Mutating an antibody Fv against a bacterial anti-anti-sigma factor

The target was a bacterial anti-anti-sigma factor, with this sequence: MSEVFKVTSRQAGKFIVIAVEGYINNLAGEKVLDEFNRRTAEGYRHFVLNLEKTQLVNSIGVSILIEMIEKTQEFNGSLAFCSLLPIIAKTFKIMGLTQYARVYETEAEAIAG

The starting Fv, numbered sequentially along each chain (H: for heavy, L: for light), was: VH: QVQLKESGPGLVAPSQSLSITCTVSGFSLTDHSVHWVRQPPGKGLEWLGVIWSSGRTNYNSALMSRLSINRDNSKSQVFLKLNSLQTDDTAIYYCARRGGRKGLAFYYWGQGTLVTVSA VL: DIQMTQSPASLSASVGETVTITCRASENIGILLAWYQHKQGKSPQLLVYNAFNLAEGVPSRFSGSGSGTQFSLKINSLQPEDFGSYYCQHRSKNSTTFGGGTKLEIK

Here is the predicted structure of the unmutated complex.
């Protein structure tokens, strides 16, 4: 099994877009959190997670995403998701993430809002 | 090591104001919110409010006209103030903090301080 | 605001029995529910978070289940130290709500 996991980020106006590829489990989720924390240390407060290439998320991965959402509440920022595969969107709804974070169809919509 | 400790007046007269201090250690108030919870004798837990790491606050809507939460980050202290006390404000008062990977749950609690409101 | 309705309000059981406490949310909260134990003279203790994750140090006889609007805390093989009060809790974006509590008395 080739587990290709990749996290990158870039600035888009006031937003940092974090692009995540692969399977968000505990190990991968920690790397996403590390990138988020690095950008918050640089002073950014508004985030979009582009999950276009995220194929799977487990419950531990979701718990880490919930922590990221909580951190944005702490500093009065924002975090949104975009481009979710149907299975990811269903998982987020079942687990309650959609109560706390907006989900957009496209990245362009997420950074426009 | 994360710790929270409440200190309060013990006994307060009705119509006066209550002030309780939560002293924290092992973390910075600019990194983590602190919540307040109380339990009246023989009753359940009641959330009172939060001060977020940004300094923004939210309050229980039933108490928000009488309640304020402030902090002094350099002293690692959070202050709860409740005005116009009534006898049913008698309770054990706690401060609490979220535990990171514990979802939105309060993992860290102070030991509590009893405040009695009595003439 | 989301309301949490907890039942039963009180419960008596013998050591060794299995008990279940329930919590109903007024709207869908996903899995974002916690359970606490609160013994007289002690601080509240987190038992379960995210509906089914056992907090560190909590005995495995405790378990949580449910999602959406219906949640349960189950205590298998009840021990004398399990008496006390139990609360469910949900935190929304701007507030926190506890259930009304369940007092567990050991017969």
């Amino acid at each position: 099994m080739s587990e290709v996991f990749k996290v990158t980020s870039r600035q888009a106006g006031k937003f940092i877009v974090i692009a995540v590829e692969g399977y968000i489990n505990n190990l991968a989720g920690e790397k996403v959190l590390d990138e988020f924390n690095r950008r918050t240390a640089e002073g950014y407060r508004h985030f979009v997670l582009n999950l276009e290439k995220t194929q799977l998320v487990n419950s531990i991965g979701v718990s880490i995403l919930i922590e990221m959402i909580e951190k944005t509440q702490e500093f009065n920022g924002s975090l949104a998701f975009c481009s979710l595969l149907p299975i990811i969107a269903k998982t987020f709804k079942i687990m309650g993430l959609t109560q706390y974070a907006r989900v957009y169809e496209t990245e362009a919509e997420a950074i426009a809002g | 090591q994360v710790q929270l400790k409440e200190s309060g007046p013990g006994l307060v007269a009705p119509s006066q104001s209550l002030s309780i201090t939560c002293t924290v250690s092992g973390f910075s108030l600019t990194d983590h919110s602190v919540h307040w919870v109380r339990q009246p004798p023989g009753k359940g837990l009641e959330w009172l409010g939060v001060i977020w790491s940004s300094g923004r606050t939210n309050y229980n809507s039933a108490l928000m006209s009488r309640l304020s939460i402030n902090r002094d980050n350099s002293k690692s202290q959070v202050f709860l103030k409740l005005n116009s006390l009534q006898t049913d404000d008698t309770a054990i008062y706690y401060c609490a903090r979220r535990g990171g990977r514990k979802g939105l749950a309060f993992y860290y609690w102070g030991q509590g301080t009893l405040v009695t409101v009595s003439a | 605001d989301i309301q949490m309705t907890q039942s039963p309000a009180s419960l008596s059981a013998s050591v060794g029995e299995t008990v279940t406490i329930t919590c109903r949310a007024s709207e869908n909260i996903g899995i974002l529910l916690a359970w606490y134990q609160h013994k007289q003279g002690k601080s509240p203790q987190l038992l379960v978070y995210n509906a089914f994750n056992l907090a560190e140090g909590v005995p495995s006889r405790f378990s949580g289940s449910g999602s959406g609007t219906q949640f349960s805390l189950k205590i298998n093989s009840l021990q004398p130290e399990d008496f006390g009060s139990y609360y469910c809790q949900h935190r929304s974006k701007n507030s926190t709500t506890f259930g009304g509590g369940t007092k567990l008395e050991i017969k």

Nothing here was measured in a binding experiment; every structure and outcome is a computational prediction.

In round 1, H:S54G ranked level with the starting design, which remained the incumbent. H:Ser54, in CDR-H2, had hydrogen-bonded to the backbone of target Glu74 and rested against target Phe75. Glycine kept the bond between the two backbones, which needs no side chain, but gave up the rest. Elsewhere, H:Arg101 gained contact with target Ile64, while L:Asn50 lost its hydrogen bond to target Ser63 and L:Arg91 its salt bridge to target Glu70.

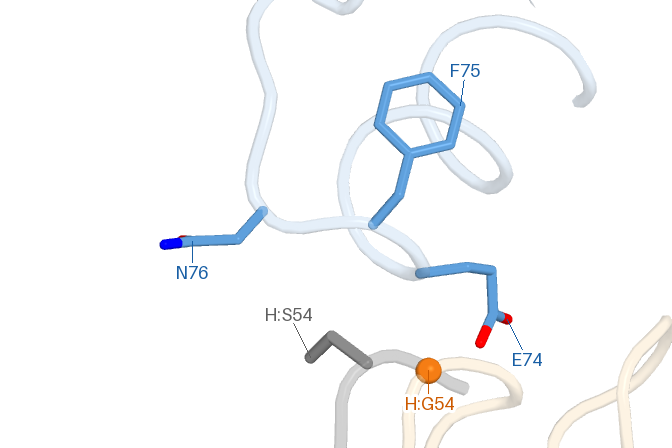
H:S54G beside target Glu74, Phe75 and Asn76, with the old side chain in gray, the new one in orange and target residues in blue. In every panel, a dashed line is a polar contact in that particular model; a bond that most other predictions lack is treated as absent in the text.

Round 2 tried L:I29L, which left the ranking essentially unchanged and was not kept. This CDR-L1 isoleucine only grazed target Gly96 and Gln99, and leucine grazed Gln99 alone. Exchanging similar hydrophobic side chains probably mattered little at so marginal a contact.

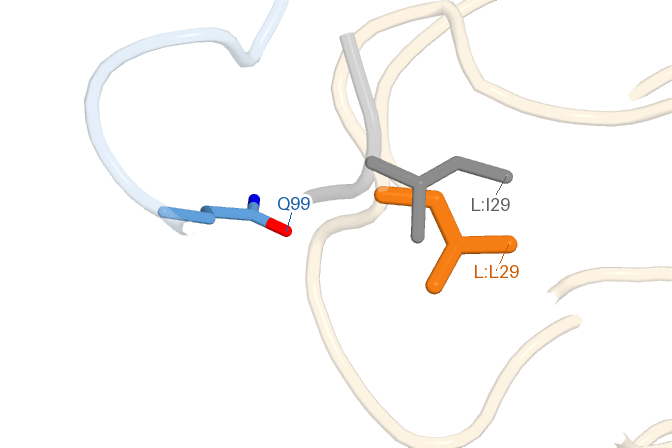
L:I29L near target Gln99.

H:W52R, in round 3, ranked worse than the incumbent. The CDR-H2 tryptophan had lain against target Gln73 and Glu74, whereas arginine made only a glancing contact with Gln73. Backbone hydrogen bonds from H:Ser53 to Glu74 and from L:Lys93 to Gln73 also disappeared. A positive charge might seem suited to this acidic helix, but a flexible arginine apparently could not replace the broad, rigid ring.

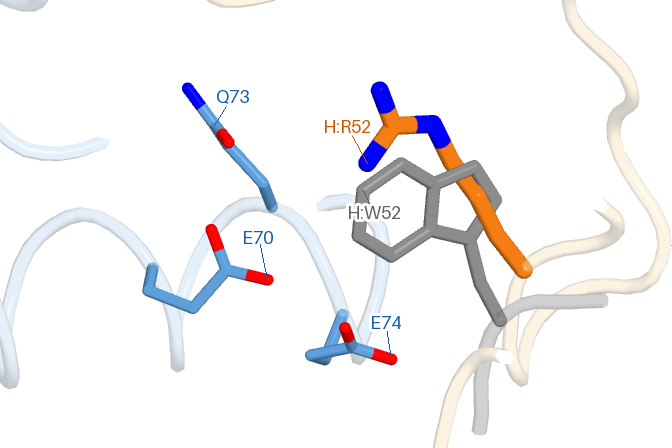
H:W52R with target Glu70, Gln73 and Glu74.

Round 4 introduced H:S53E, which ranked lower. H:Ser53 had hydrogen-bonded to target Glu74 through both its backbone and its hydroxyl. Glutamate lost those bonds and formed a salt bridge with target Lys71, but it also sat close to the negative charge of Glu74. H:Leu104 lost contact with target Ile66, and L:Lys93 its bond to target Gln73. The new salt bridge seemingly did not repay these costs.

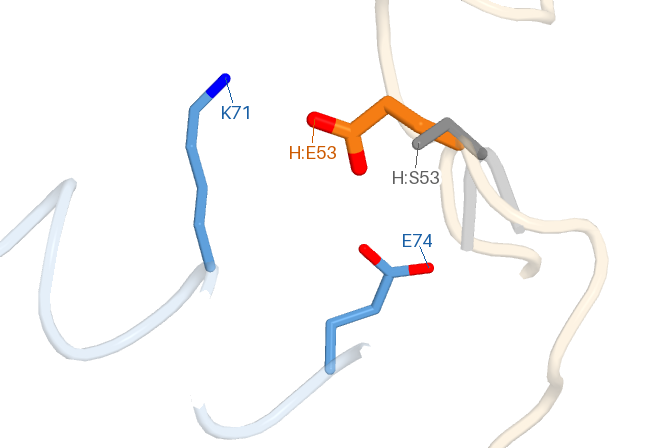
H:S53E with target Lys71 and Glu74, the old binder laid onto the new pose.

In round 5, H:K102L ranked better and became the incumbent. Neither lysine nor leucine at this CDR-H3 position made a lasting contact with the target, and the only gain was that L:Lys93 settled against target Gln73. The contacts did not really explain the improvement, although an indirect effect on the loop's shape was possible.

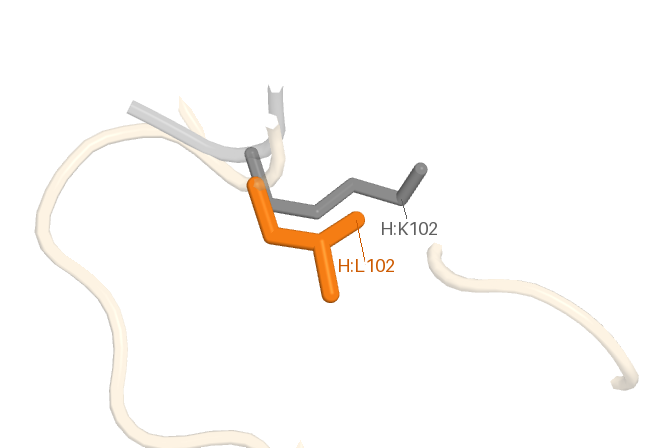
H:K102L, with no target residue close enough to be drawn.

Round 6 returned to H:S54G, now alongside H:Leu102, and it ranked worse. Glycine lost the contact with target Phe75 and this time also the backbone bond to target Glu74, which it merely brushed. H:Arg101 reached target Ile64, but L:Lys93 lost its new contact with target Gln73. A mutation that had been neutral in one background was thus costly in another.

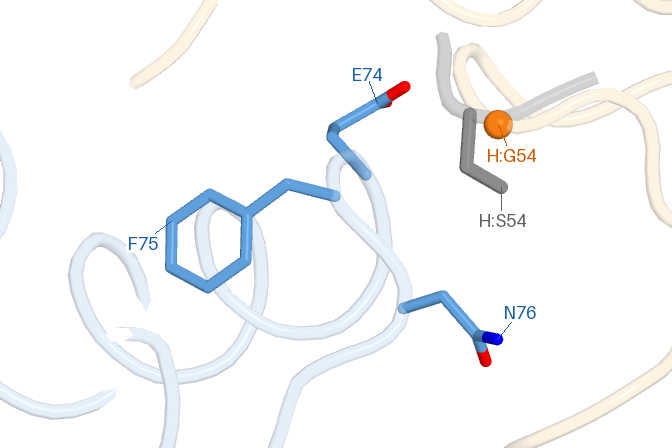
H:S54G in the H:Leu102 background, with target Glu74, Phe75 and Asn76.

The round 7 mutation, L:R91K, was predicted to destabilize the complex. In CDR-L3, L:Arg91 had formed a salt bridge with target Glu70 and a hydrogen bond from its own backbone to target Tyr100. Lysine preserved the backbone bond but not the salt bridge, and L:Asn94 lost a hydrogen bond to target Gln73. Charge alone was apparently insufficient; arginine's longer reach and forked tip probably suited Glu70 better.

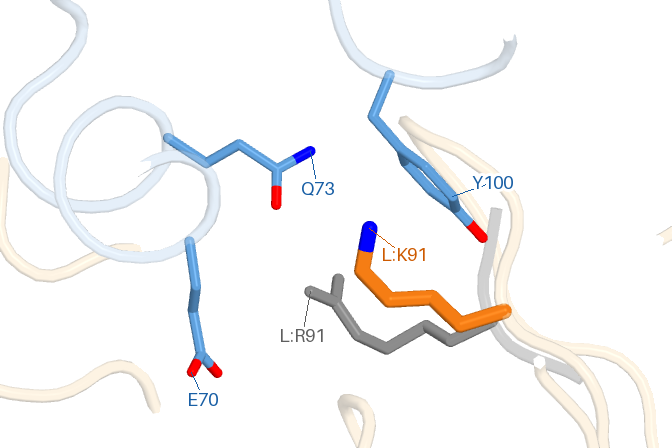
L:R91K with target Glu70, Gln73 and Tyr100.

With L:G30E, round 8 ranked far lower than the incumbent. This CDR-L1 glycine had lightly touched target Ile94, Met95 and Gly96. The mutant could not be placed reliably on the target, so its contacts could not be interpreted. Plausibly there was no room for a charged side chain here, or the loop needed a backbone shape that glycine adopts most easily.

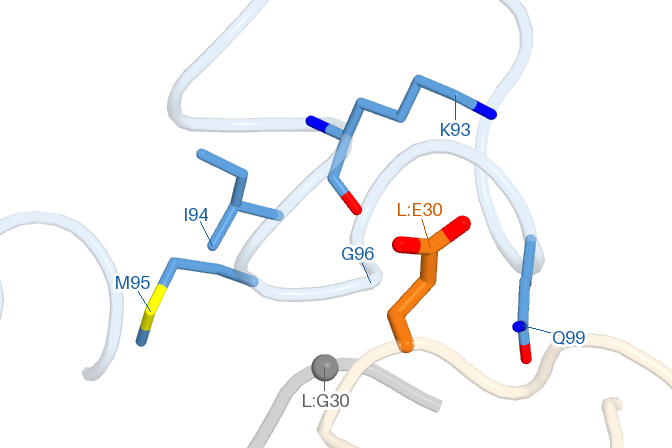
L:G30E with target Lys93, Ile94, Met95, Gly96 and Gln99.

In round 9, H:G100E ranked higher and was carried forward with H:K102L. The CDR-H3 glycine had only skimmed target Glu67. Glutamate brought a like charge close to that residue, normally a liability, but neighboring H:Arg101 gained a backbone hydrogen bond to Glu67. Replacing a flexible glycine may have steadied the loop in a useful shape, though the new side chain's own contact did not explain the gain.

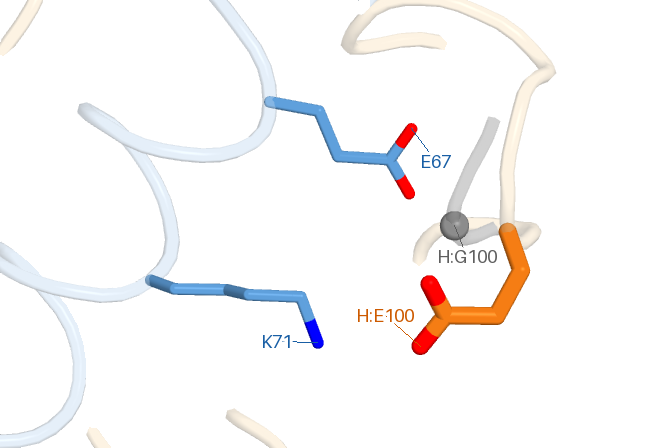
H:G100E with target Glu67 and Lys71.

Round 10 tested H:S53L, which ranked worse. In the incumbent, H:Ser53 nestled against target Glu74 and hydrogen-bonded to both its backbone and its side chain. Leucine touched Glu74 and Phe75 but made none of those bonds. H:Ser33 also lost its backbone bond to Glu74, and H:Ser54 its contact with Phe75, while H:Arg101 gained contact with target Glu30 and Ile64. Nonpolar contact seemed a poor trade for the polar network.

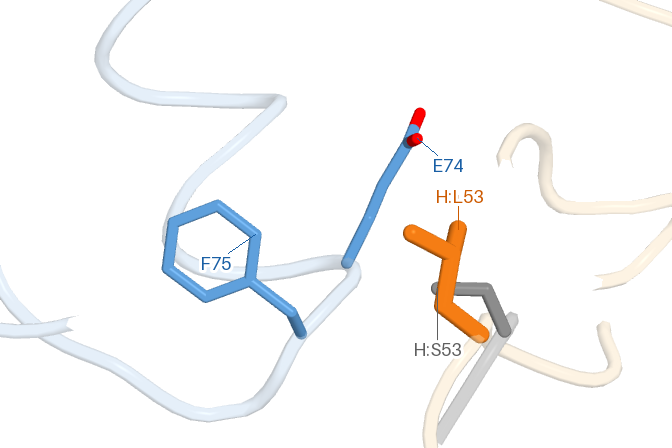
H:S53L with target Glu74 and Phe75.

H:S53N also ranked lower, in round 11. Although asparagine can form hydrogen bonds, it simply leaned on target Glu74 without reproducing the serine's bonds. H:Ser33, in CDR-H1, lost its backbone and side-chain bonds to Glu74, and H:Arg98 lost a close contact with target Glu70. This suggested that the site required serine's small size and geometry as well as polarity.

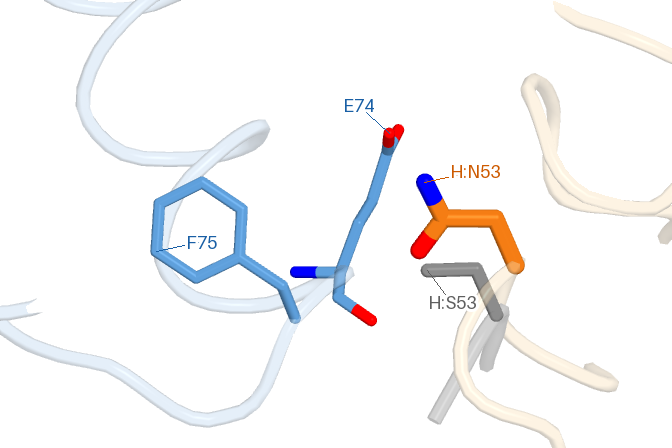
H:S53N with target Glu74 and Phe75.

Round 12 placed H:S54G in the incumbent carrying H:Glu100 and H:Leu102, where it ranked worse. The backbone bond to target Glu74 survived, and H:Glu100 no longer lay close to target Glu67, but the contact with target Phe75 was lost. That loss was common to rounds 1, 6 and 12, so it may have contributed, but it could not explain why round 1 had been neutral.

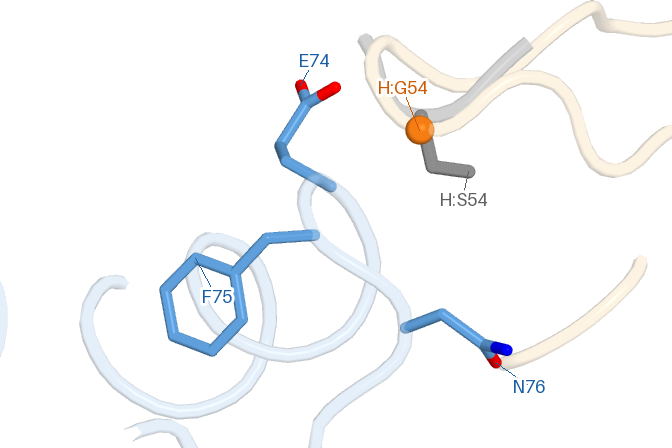
H:S54G in the H:Glu100 and H:Leu102 background, with target Glu74, Phe75 and Asn76.

In round 13, L:I29L ranked about the same as the incumbent and was set aside. Isoleucine had faint contacts with target Met95, Gly96 and Gln99, and leucine retained those with Met95 and Gly96. As in round 2, either side chain appeared adequate.

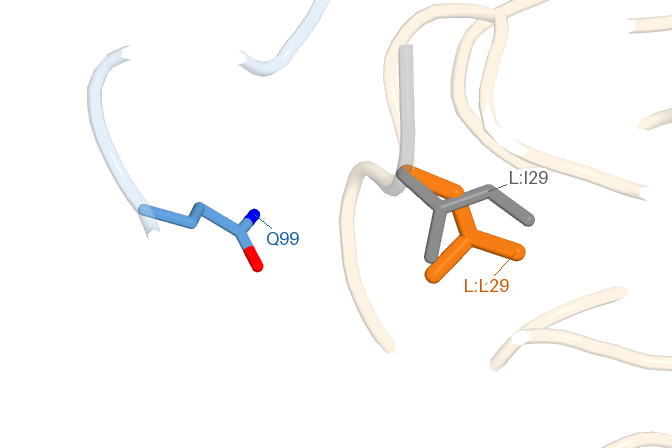
L:I29L in the H:Glu100 and H:Leu102 background, near target Gln99.

L:L32F, in round 14, was predicted to stabilize the complex and joined the two heavy-chain mutations in the new incumbent. This CDR-L1 leucine had sat against target Ile66, Gly96 and Tyr100. Phenylalanine kept those contacts and also reached target Leu97, so the larger, flat ring probably filled the hydrophobic patch more completely. H:Glu100 also ceased to lie close to target Glu67, which may have helped.

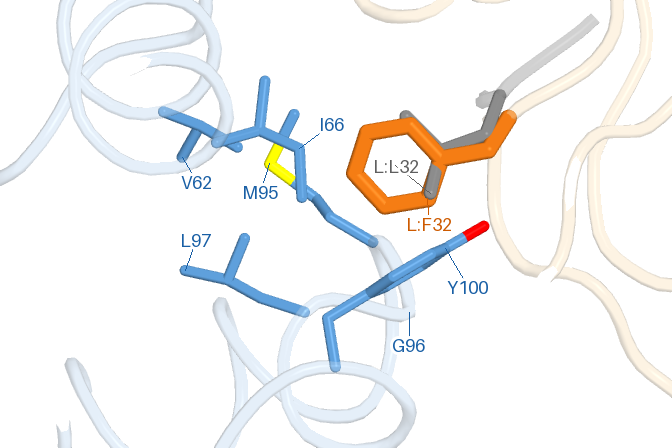
L:L32F with target Val62, Ile66, Met95, Gly96, Leu97 and Tyr100.

Round 15 brought L:N50L, which ranked neither higher nor lower and was not adopted. The CDR-L2 asparagine had hydrogen-bonded to target Ser63, whereas leucine rested against Ser63 and Ile66. L:Phe32 gained contact with target Met95, but H:Arg101 lost its salt bridge to target Glu67. The nonpolar gains and polar losses may have roughly canceled.

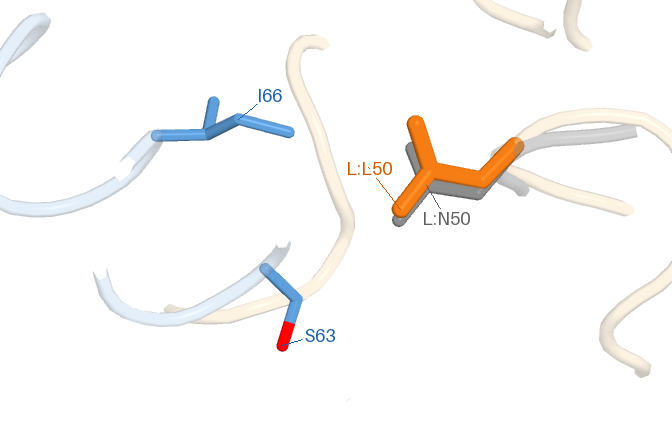
L:N50L with target Ser63 and Ile66.

In round 16, H:S53Y ranked far worse. Tyrosine lay against target Lys71 and Glu74 and hydrogen-bonded to the Lys71 backbone, but the serine's bonds to Glu74 were gone. H:Ser33 and H:Ser54 lost their backbone bonds to Glu74, and H:Trp52 lost contact with target Gln73, although H:Arg101 picked up target Ile64. Every replacement for this serine had been larger and had ranked lower, and the bulkiest did most harm, consistent with a tight site.

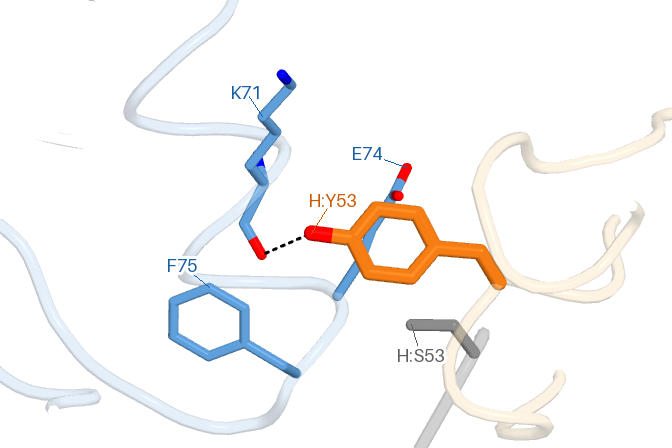
H:S53Y with target Lys71, Glu74 and Phe75.

L:F52I made no appreciable difference to the ranking in round 17, and the incumbent stood. The CDR-L2 phenylalanine had rested on target Ser59, while isoleucine made no persistent contact. The ring's contact with this small polar residue therefore seemed to contribute little.

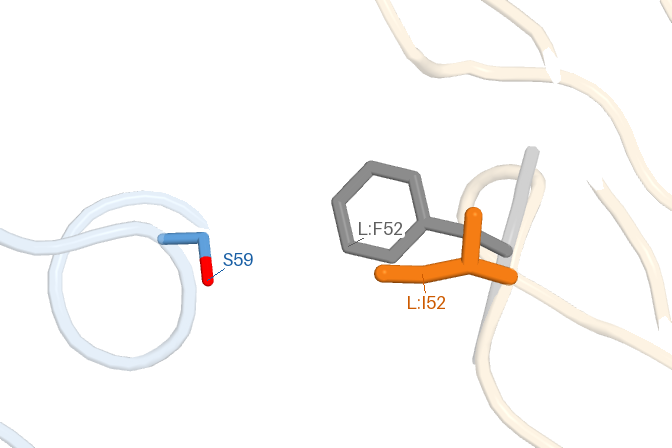
L:F52I near target Ser59.

Round 18 tried L:I31F, which ranked on a par with the incumbent and was not kept. Both residues at this CDR-L1 position lay against target Met95 and formed a backbone-to-backbone hydrogen bond with it. Elsewhere, H:Arg56 gained a hydrogen bond to target Gln73, L:Asn28 gained one to the backbone of target Lys93, and L:Lys93 met target Tyr100, but H:Arg101 lost its salt bridge to target Glu67. Unlike at L:32, the ring itself found no new partner.

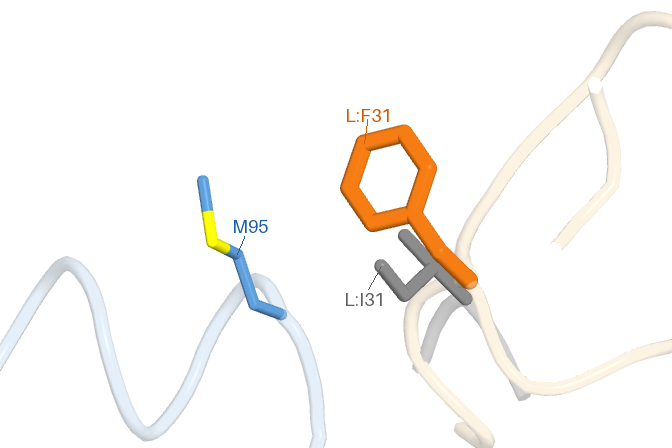
L:I31F with target Met95.

The best design overall was the round 14 incumbent, carrying H:G100E, H:K102L and L:L32F. It ranked far better than the start, and its interface was predicted with confidence. Its sequence was: VH: QVQLKESGPGLVAPSQSLSITCTVSGFSLTDHSVHWVRQPPGKGLEWLGVIWSSGRTNYNSALMSRLSINRDNSKSQVFLKLNSLQTDDTAIYYCARRGERLGLAFYYWGQGTLVTVSA VL: DIQMTQSPASLSASVGETVTITCRASENIGIFLAWYQHKQGKSPQLLVYNAFNLAEGVPSRFSGSGSGTQFSLKINSLQPEDFGSYYCQHRSKNSTTFGGGTKLEIK

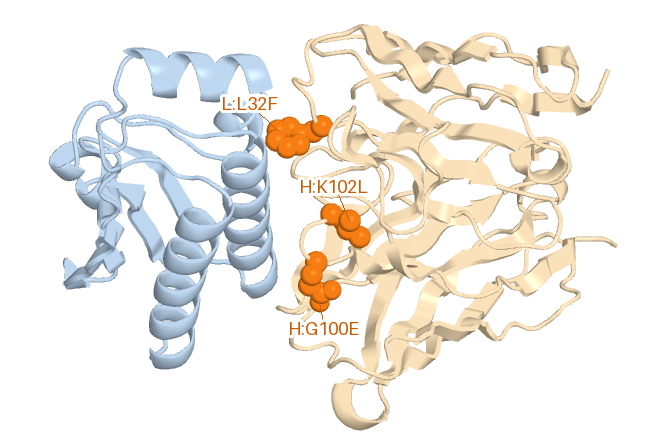
The whole final complex, with the target in pale blue, the binder in pale orange and the side chains that differ from the start as orange spheres.

Taken together, the predictions favored a binder that surrounded target Glu74 with small hydrogen-bonding residues. H:Ser33, H:Ser53 and H:Ser54 filled that role, with the ring of H:Trp52 lying across target Glu70, Gln73 and Glu74. The target's other acidic residues were met by arginines: H:Arg101 paired with Glu30 and Glu67, H:Arg98 with Glu67, and L:Arg91 with Glu70. Of these, only L:Arg91 was mutated, and lysine ranked worse there.

On the hydrophobic patch formed by target Ile66, Gly96, Leu97 and Tyr100, the predictions favored phenylalanine over leucine at L:32, with H:Leu104 also covering Ile66 and Tyr100. They preferred H:Leu102 and H:Glu100 as well, probably for indirect reasons that gave no general rule about charge. Positions L:29, L:31, L:50 and L:52 tolerated the hydrophobic replacements tried, without benefit.

The predictions argued against enlarging H:Ser53, replacing H:Trp52 with arginine, trimming H:Ser54 to glycine in the improved designs, and putting glutamate in place of L:Gly30. Added bulk was favored where it reached further into the target's hydrophobic patch, and disfavored where it displaced the hydrogen bonds around target Glu74.